User: The target is a DUF1871 domain-containing protein from Bacteroidota.

Target sequence: MNKEHINKVKVLLTEWNPLGKQSVQITDLNNYDTEATDILRHIKKTNTVERINKIINTVMSEAFRIHLDPFKSKNIAEQIHSILNEK

Starting nanobody, numbered sequentially along the chain: QVQLVESGGGPVEAGGSLRLSCAASGRNINLYRIAWFRQAPGKEREFLSVLFFLNGNESIADSVKGRFTMSRDPAKITVYLQMNGLKPEDTAVYYCAAVNIFLQRDPYTPEGYDDWGQGTQVTVSS

Backbone model:
């Protein structure tokens, strides 16, 4: 597992903050560290943006019982795809 | 790195309004924060507002809350600062600034930003 990739995904999730104001109530969120790790554990460099988006939604739903708008999370999936395919 | 161009400054009478624009261009602009700062003569740069492109959230300094509003054009990479109820103490050079979110800098200080526009002068007369 690439630590640099985990840190970048944590930044993406923290900046996006799909939990909104409720995030301040989760004291062990640690910038979505668990979710970033779980997402990266389940994806490959060859996965499509659509596949990555489904994995994001599954991880976030399982962790927080939230429904993400797939159109909004697609932007995050695109960024994760780009991170994995950087030189 | 992004390129930033401010416009819309100029002279205005006290109580008046101005709308500043910051045209941003560059690769992966959604991965940047864009902020407005101002610098009055003899003073340090002062934070006014920041837009987080990735989620569309914004923050505005308490000193100008209620008078200044930040917005963006959803079709373009242009950020606006609407300034109402202008006072002589609002006279300053207004700058937009940008930083890549992966640098994890403080969004509320000038040191948190790497890319700066040239500035646009706002002069509020009595």
């Amino acid at each position: 597992m690439n630590k640099e990739h985990i840190n970048k995904v944590k930044v993406l999730l923290t900046e996006w903050n799909p939990l909104g104001k409720q995030s301040v109530q989760i004291t062990d969120l640690n910038n979505y560290d668990t979710e970033a790790t779980d997402i990266l554990r389940h994806i490959k460099k060859t996965n499509t943006v659509e596949r990555i988006n489904k994995i994001i939604n599954t991880v976030m739903s399982e962790a927080f019982r939230i429904h993400l708008d797939p159109f909004k999370s697609k932007n995050i999936a695109e960024q994760i795809h780009s991170i994995l395919n950087e030189k | 790195q992004v390129q930033l161009v401010e416009s819309g400054g100029g002279p205005v009478e006290a109580g008046g309004s101005l709308r500043l624009s910051c045209a941003a261009s560059g690769r992966n602009i959604n991965l940047y924060r864009i902020a407005w700062f101002r610098q009055a003569p003899g003073k340090e740069r002062e934070f006014l507002s920041v837009l987080f492109f990735l989620n569309g959230n914004e923050s505005i300094a308490d000193s100008v809350k209620g008078r200044f509003t930040m917005s963006r054009d959803p079709a373009k990479i242009t950020v606006y600062l609407q300034m109402n109820g202008l006072k002589p103490e609002d006279t300053a050079v207004y700058y937009c600034a940008a930083v890549n979110i992966f640098l994890q800098r403080d969004p509320y200080t000038p040191e948190g930003y790497d890319d700066w526009g040239q500035g646009t002068q706002v002069t509020v007369s009595s």

All structures and outcomes here are computed predictions, not measurements.

With the starting design as the template, can a variant with F to D at position 102 out-bind it?

Expert: No, it is predicted to fall short. The binder's F102, in CDR3, rests against the target's K8, V11 and L12. With aspartate, the model finds no reliable binding pose. A small, charged side chain probably cannot cover this largely hydrophobic patch.

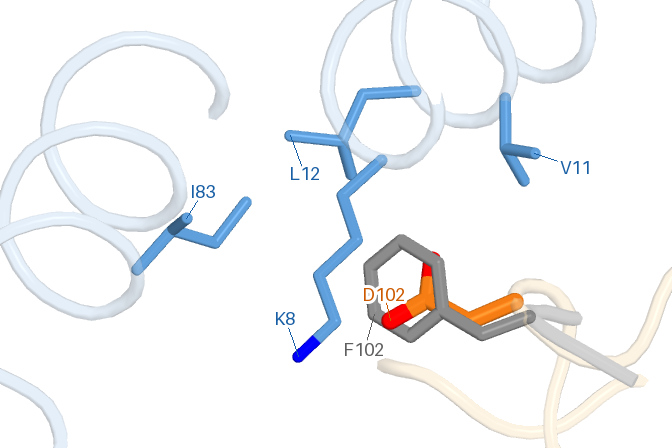
F to D at position 102, overlaid on the template's pose near target K8, V11 and L12, with the old side chain gray, the new one orange and target residues blue. Only one of the repeated predictions is pictured each time, with dashes for its possible hydrogen bonds; the text goes by what most predictions agree on, which may be fewer bonds.

User: True or false: L to F at position 31 would boost affinity.

Expert: False; predicted affinity goes down. L31, in CDR1, lies against the target's Q79, and the phenylalanine variant has no dependable pose. A rigid, nonpolar ring may fit poorly beside that polar residue.

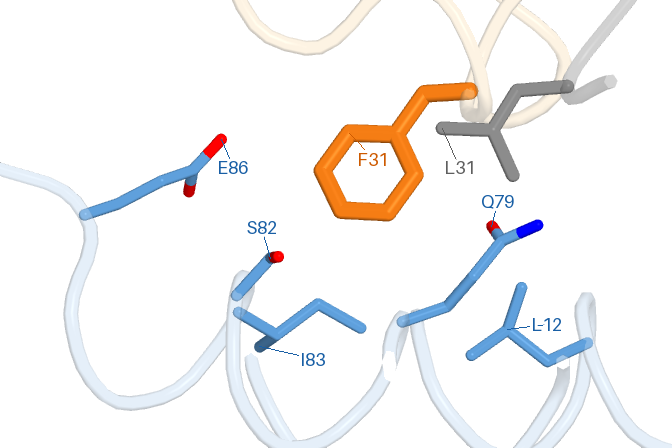
L to F at position 31, with target Q79, S82 and E86.

User: I need a binder at least as good as the template. Does N to D at position 30 clear that bar?

Expert: No, it is expected to bind less well. N30, in CDR1, only grazes the target's N75, yet aspartate leaves the pose uncertain. So light a contact does not explain the loss.

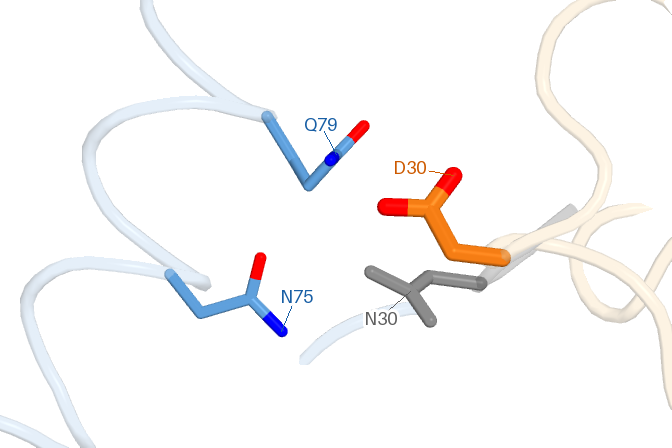
N to D at position 30, overlaid on the template's pose near target N75 and Q79.

User: Does R to N at position 33 reduce affinity?

Expert: Yes, in the prediction it does. R33, in CDR1, forms a salt bridge with the target's E15, while the asparagine variant has no settled pose. Asparagine is uncharged and much shorter, so it may not reach the carboxylate.

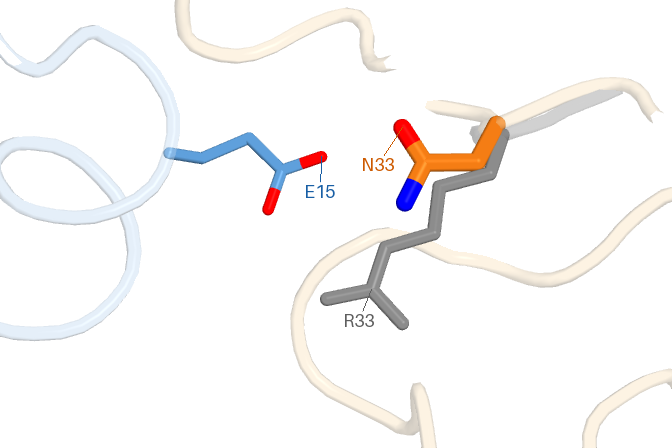
R to N at position 33, overlaid on the template's pose near target E15.

User: Categorise R to H at position 33: affinity-enhancing, affinity-reducing or affinity-neutral.

Expert: About neutral, as modelled. Histidine replaces the salt bridge with a hydrogen bond to target E15, and the binder's N55 loses its hydrogen bond to the backbone of target W16. This suggests that a donor able to reach E15 matters more than a full charge. With no gain, the template keeps R33.

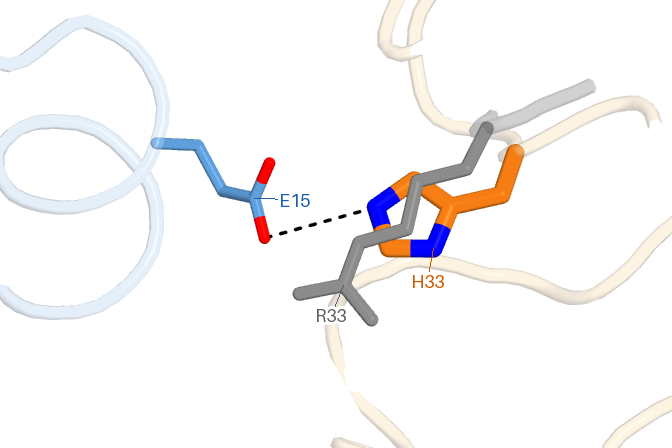
R to H at position 33, with target E15.

User: How would F to L at position 102 change the interaction?

Expert: It is predicted to weaken it. Phenylalanine's contacts with target K8, V11 and L12 give way to an uncertain pose. Leucine is hydrophobic too, so the patch seems to need the ring's size or flat shape as well.

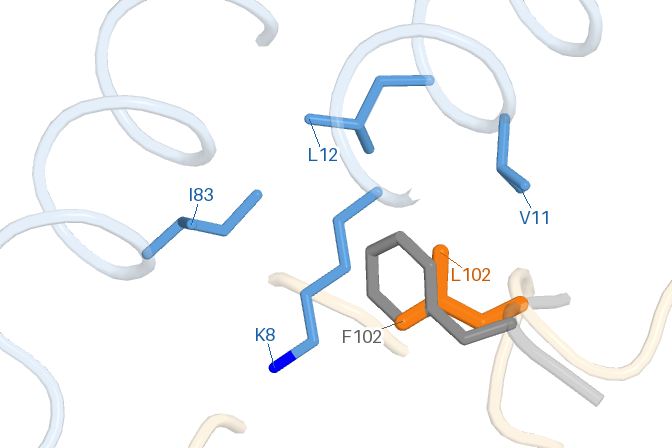
F to L at position 102, with target K8, V11 and L12.

User: Can a variant with F to V at position 52 and Q to T at position 104 out-bind the template?

Expert: No, its computed binding is weaker. F52, in CDR2, leans on target E15, and Q104, in CDR3, on target V11. The variant cannot be placed with confidence. Both replacements are shorter and may lose contact, but their effects cannot be separated.

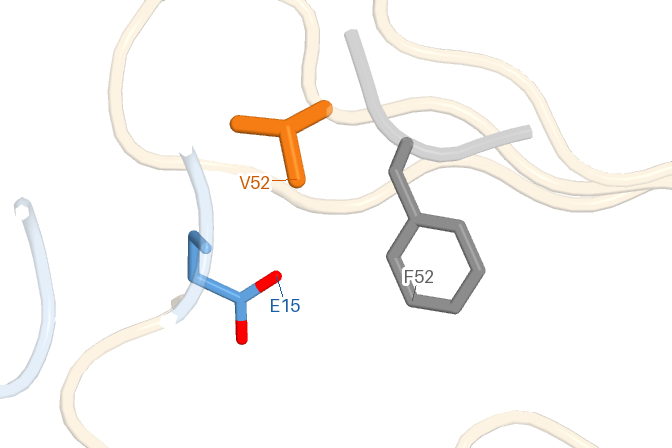
F to V at position 52, with target E15.

User: True or false: L to Y at position 54 would raise affinity.

Expert: False; modelled affinity drops. L54, in CDR2, nestles among the target's L12, E15, W16 and I76. Tyrosine yields no trustworthy pose, perhaps because its ring is too bulky for that space.

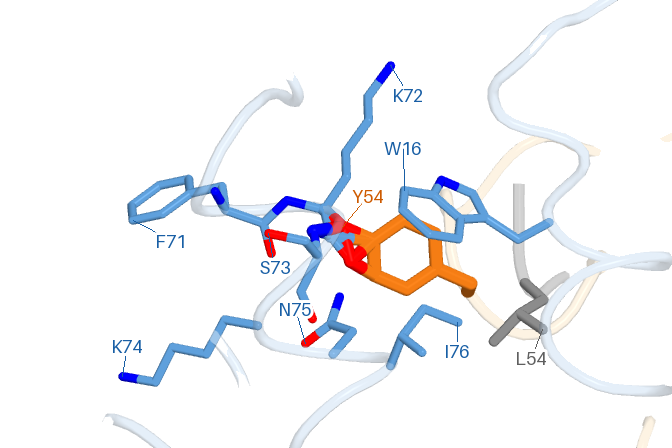
L to Y at position 54, with target W16, K72, N75 and I76.

User: Does L to F at position 54 at least match the template?

Expert: No, it is predicted to fall short. Leucine's fit against target L12, E15, W16 and I76 again gives way to an unresolved pose. Phenylalanine lacks tyrosine's hydroxyl, which points to the ring itself as the likely problem.

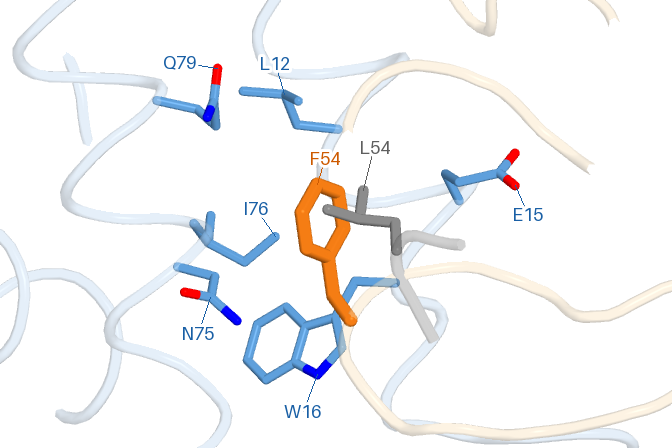
L to F at position 54, with target L12, E15, W16 and I76.

User: Does N to L at position 55 reduce affinity?

Expert: No, it raises predicted affinity greatly, and this variant becomes the template. N55, in CDR2, touches target W16 and hydrogen-bonds to the backbone of E15 and W16. Leucine gives up those bonds and packs against target W16, K72 and I76, probably burying more nonpolar surface.

The pose also shifts. The binder's L54 leaves target L12 and E15 and now contacts N75 and Q79, while the binder's N57 picks up a hydrogen bond to the E15 backbone. The gain may come from this whole rearrangement.

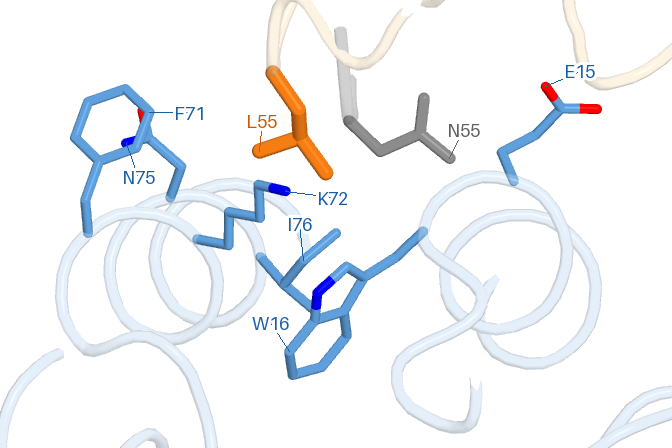
N to L at position 55, with target W16, K72 and I76.

User: Is N to D at position 28 affinity-enhancing, affinity-reducing or affinity-neutral?

Expert: Strongly affinity-reducing in the prediction, compared with the new template. N28, in CDR1, has no consistent contact with the target, yet aspartate leaves the pose in doubt. The contacts offer no explanation.

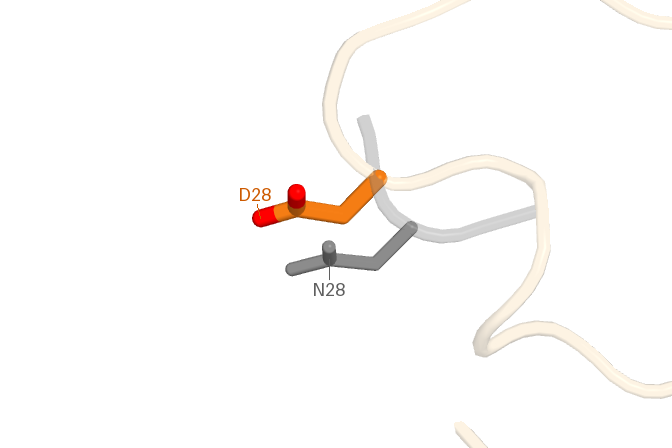
N to D at position 28, overlaid on the template's pose, with no target residue close enough to draw.

User: How would L to W at position 55 change the interaction?

Expert: It is expected to weaken it sharply. L55 fits against target W16, K72 and I76, whereas tryptophan gives no convincing pose. Its double ring is probably too large for the site.

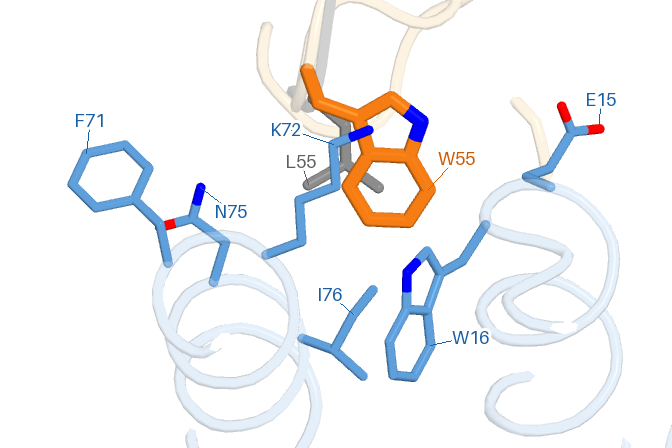
L to W at position 55, with target W16, K72 and I76.

User: Can L to W at position 55, together with F to W at position 102, out-bind the template?

Expert: No, it is predicted to fall far short. The edits enlarge the side chains facing target W16, K72 and I76 and target K8, V11 and L12, and no reliable pose emerges. W55 alone already causes a large loss, so this says little about W102 beyond showing no rescue.

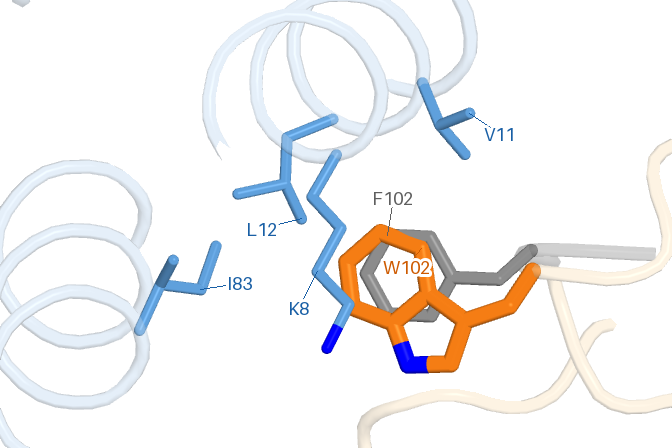
F to W at position 102, with target K8, V11 and L12.

User: True or false: L to R at position 31, with D to G at position 106, would boost affinity.

Expert: True, predicted affinity goes up, and both edits enter the template. L31 only packs against target Q79. Arginine hydrogen-bonds to Q79 and S82 and forms a salt bridge with E86, in a target loop. Its length and charge seem well suited to this polar, acidic spot. Position 106, in CDR3, makes no lasting target contact with either residue. R31 is therefore the likelier cause, though the edits are not tested separately.

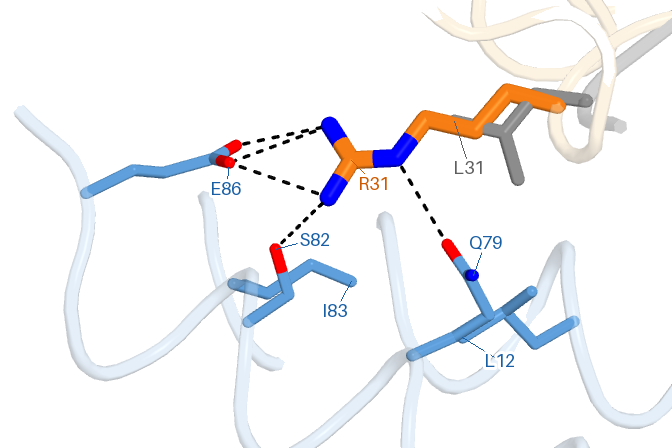
L to R at position 31, with target Q79, S82 and E86.

User: I need to at least match this template. Does F to Y at position 52 manage it?

Expert: No, its modelled binding is far weaker. F52 packs against target E15, and the tyrosine variant has no secure pose. A hydroxyl might seem a good partner for glutamate, but there may be no room for it at a useful angle.

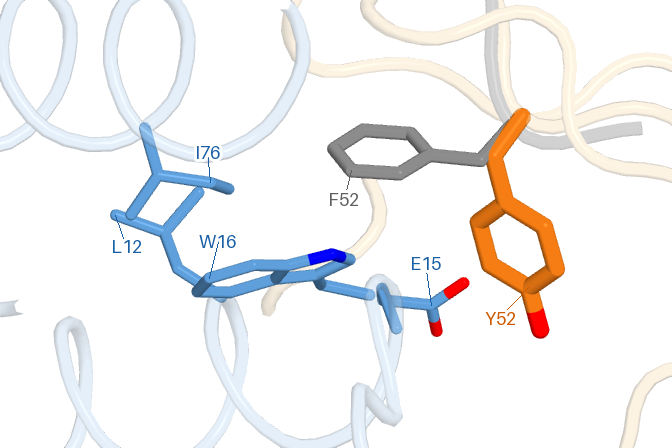
F to Y at position 52, overlaid on the template's pose near target L12, E15 and W16.

User: Does F to Y at position 102 reduce affinity?

Expert: Yes, computed affinity falls steeply. Phenylalanine covers target K8, V11 and L12, but tyrosine leaves the pose undetermined. Taken with aspartate and leucine, this suggests a patch that wants a ring with no polar tip.

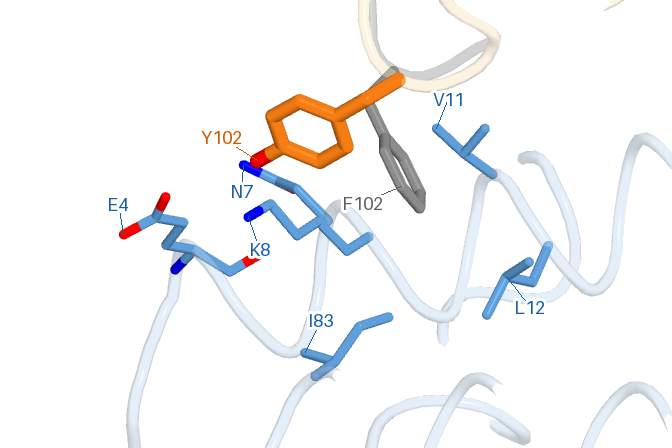
F to Y at position 102, overlaid on the template's pose near target K8, V11 and L12.

User: Categorise Q to R at position 104: enhancing, reducing or neutral.

Expert: Affinity-reducing, by a large predicted margin. Q104 rests on target V11, and with arginine the binder has no well-supported pose. A longer, charged side chain may be hard to accommodate against that nonpolar residue.

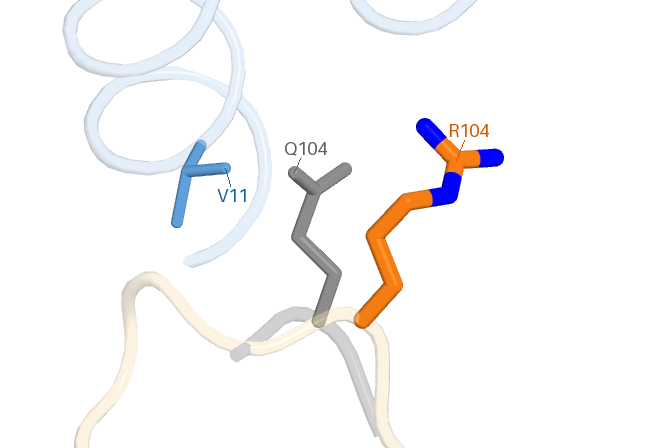
Q to R at position 104, overlaid on the template's pose near target V11.

User: How would R to L at position 31, with L to A at position 54, change the interaction?

Expert: It is predicted to weaken it greatly. R31's hydrogen bonds to target Q79 and S82 and its salt bridge with E86 disappear, and leucine only brushes Q79. At position 54, packing against target N75 and Q79 gives way to a backbone hydrogen bond to N75, which the binder's L55 now also touches. These new contacts apparently fail to make up for the lost ones, though the loss cannot be assigned to either edit alone.

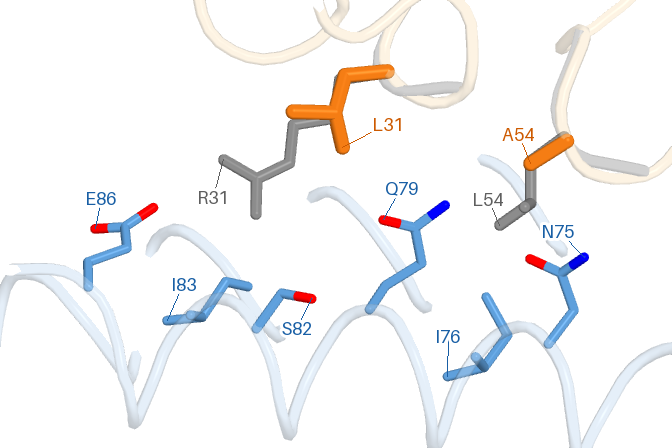
R to L at position 31 and L to A at position 54, with target N75, Q79, S82 and E86.

User: Can L to K at position 55 out-bind the template?

Expert: No, it is expected to bind far less well. Leucine's packing against target W16, K72 and I76 gives way to an uncertain pose. Lysine would bring a positive charge into a mostly nonpolar site, close to the like charge of K72.

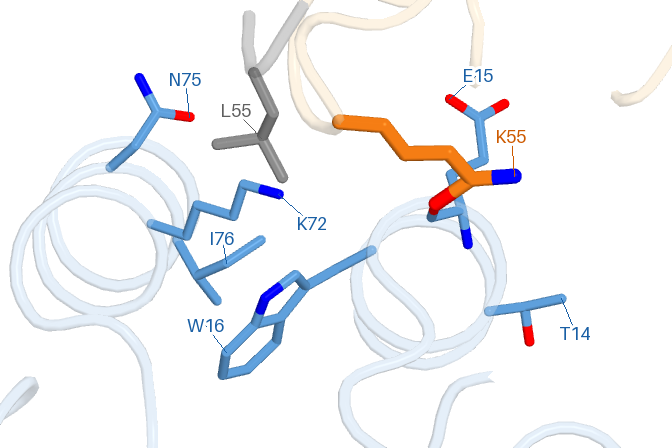
L to K at position 55, with target W16, K72 and I76.

User: Which design comes out best, and what does this target want from a binder?

Expert: The best carries L to R at position 31, N to L at position 55 and D to G at position 106. It is predicted to bind far better than the starting design, with moderate confidence in the modelled interface.

Final sequence: QVQLVESGGGPVEAGGSLRLSCAASGRNINRYRIAWFRQAPGKEREFLSVLFFLLGNESIADSVKGRFTMSRDPAKITVYLQMNGLKPEDTAVYYCAAVNIFLQRGPYTPEGYDDWGQGTQVTVSS

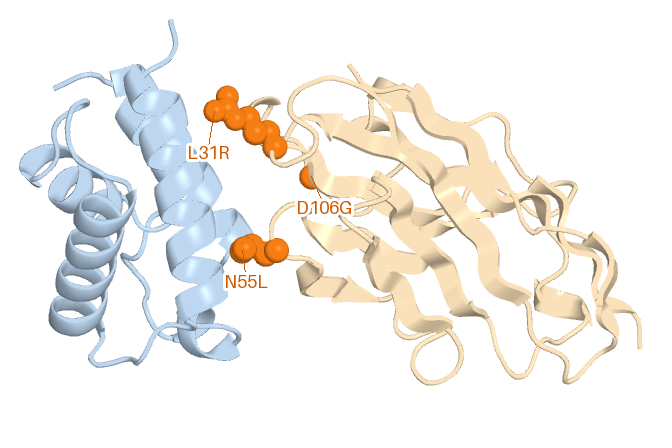
The whole final complex, with the target pale blue, the binder pale orange and the side chains that differ from the start as orange spheres.

The predictions favor closely fitted hydrophobic side chains on the target's helices. Binder position 55 gives the largest gain, with a medium-sized aliphatic leucine against target W16, K72 and I76. Beside it, L54 meets target N75 and Q79. In CDR3, position 102 favors phenylalanine over target K8, V11 and L12, while I101 covers V11 and E15 and Q104 touches V11.

They also favor partners for the target's acidic residues. Target E15 needs a donor that can reach it from binder position 33, arginine or, in the starting design, histidine, with F52 packed alongside and N57 bonded to E15's backbone. Target Q79, S82 and E86 appear to suit a long, positive side chain at position 31.

The predictions argue against aromatic rings at binder positions 31 and 54, tryptophan or lysine at 55, asparagine at 33 and arginine at 104. They also disfavor tyrosine at 52 or 102, leucine or aspartate at 102, and aspartate at 28 or 30, even though those last two positions have little or no contact with the target.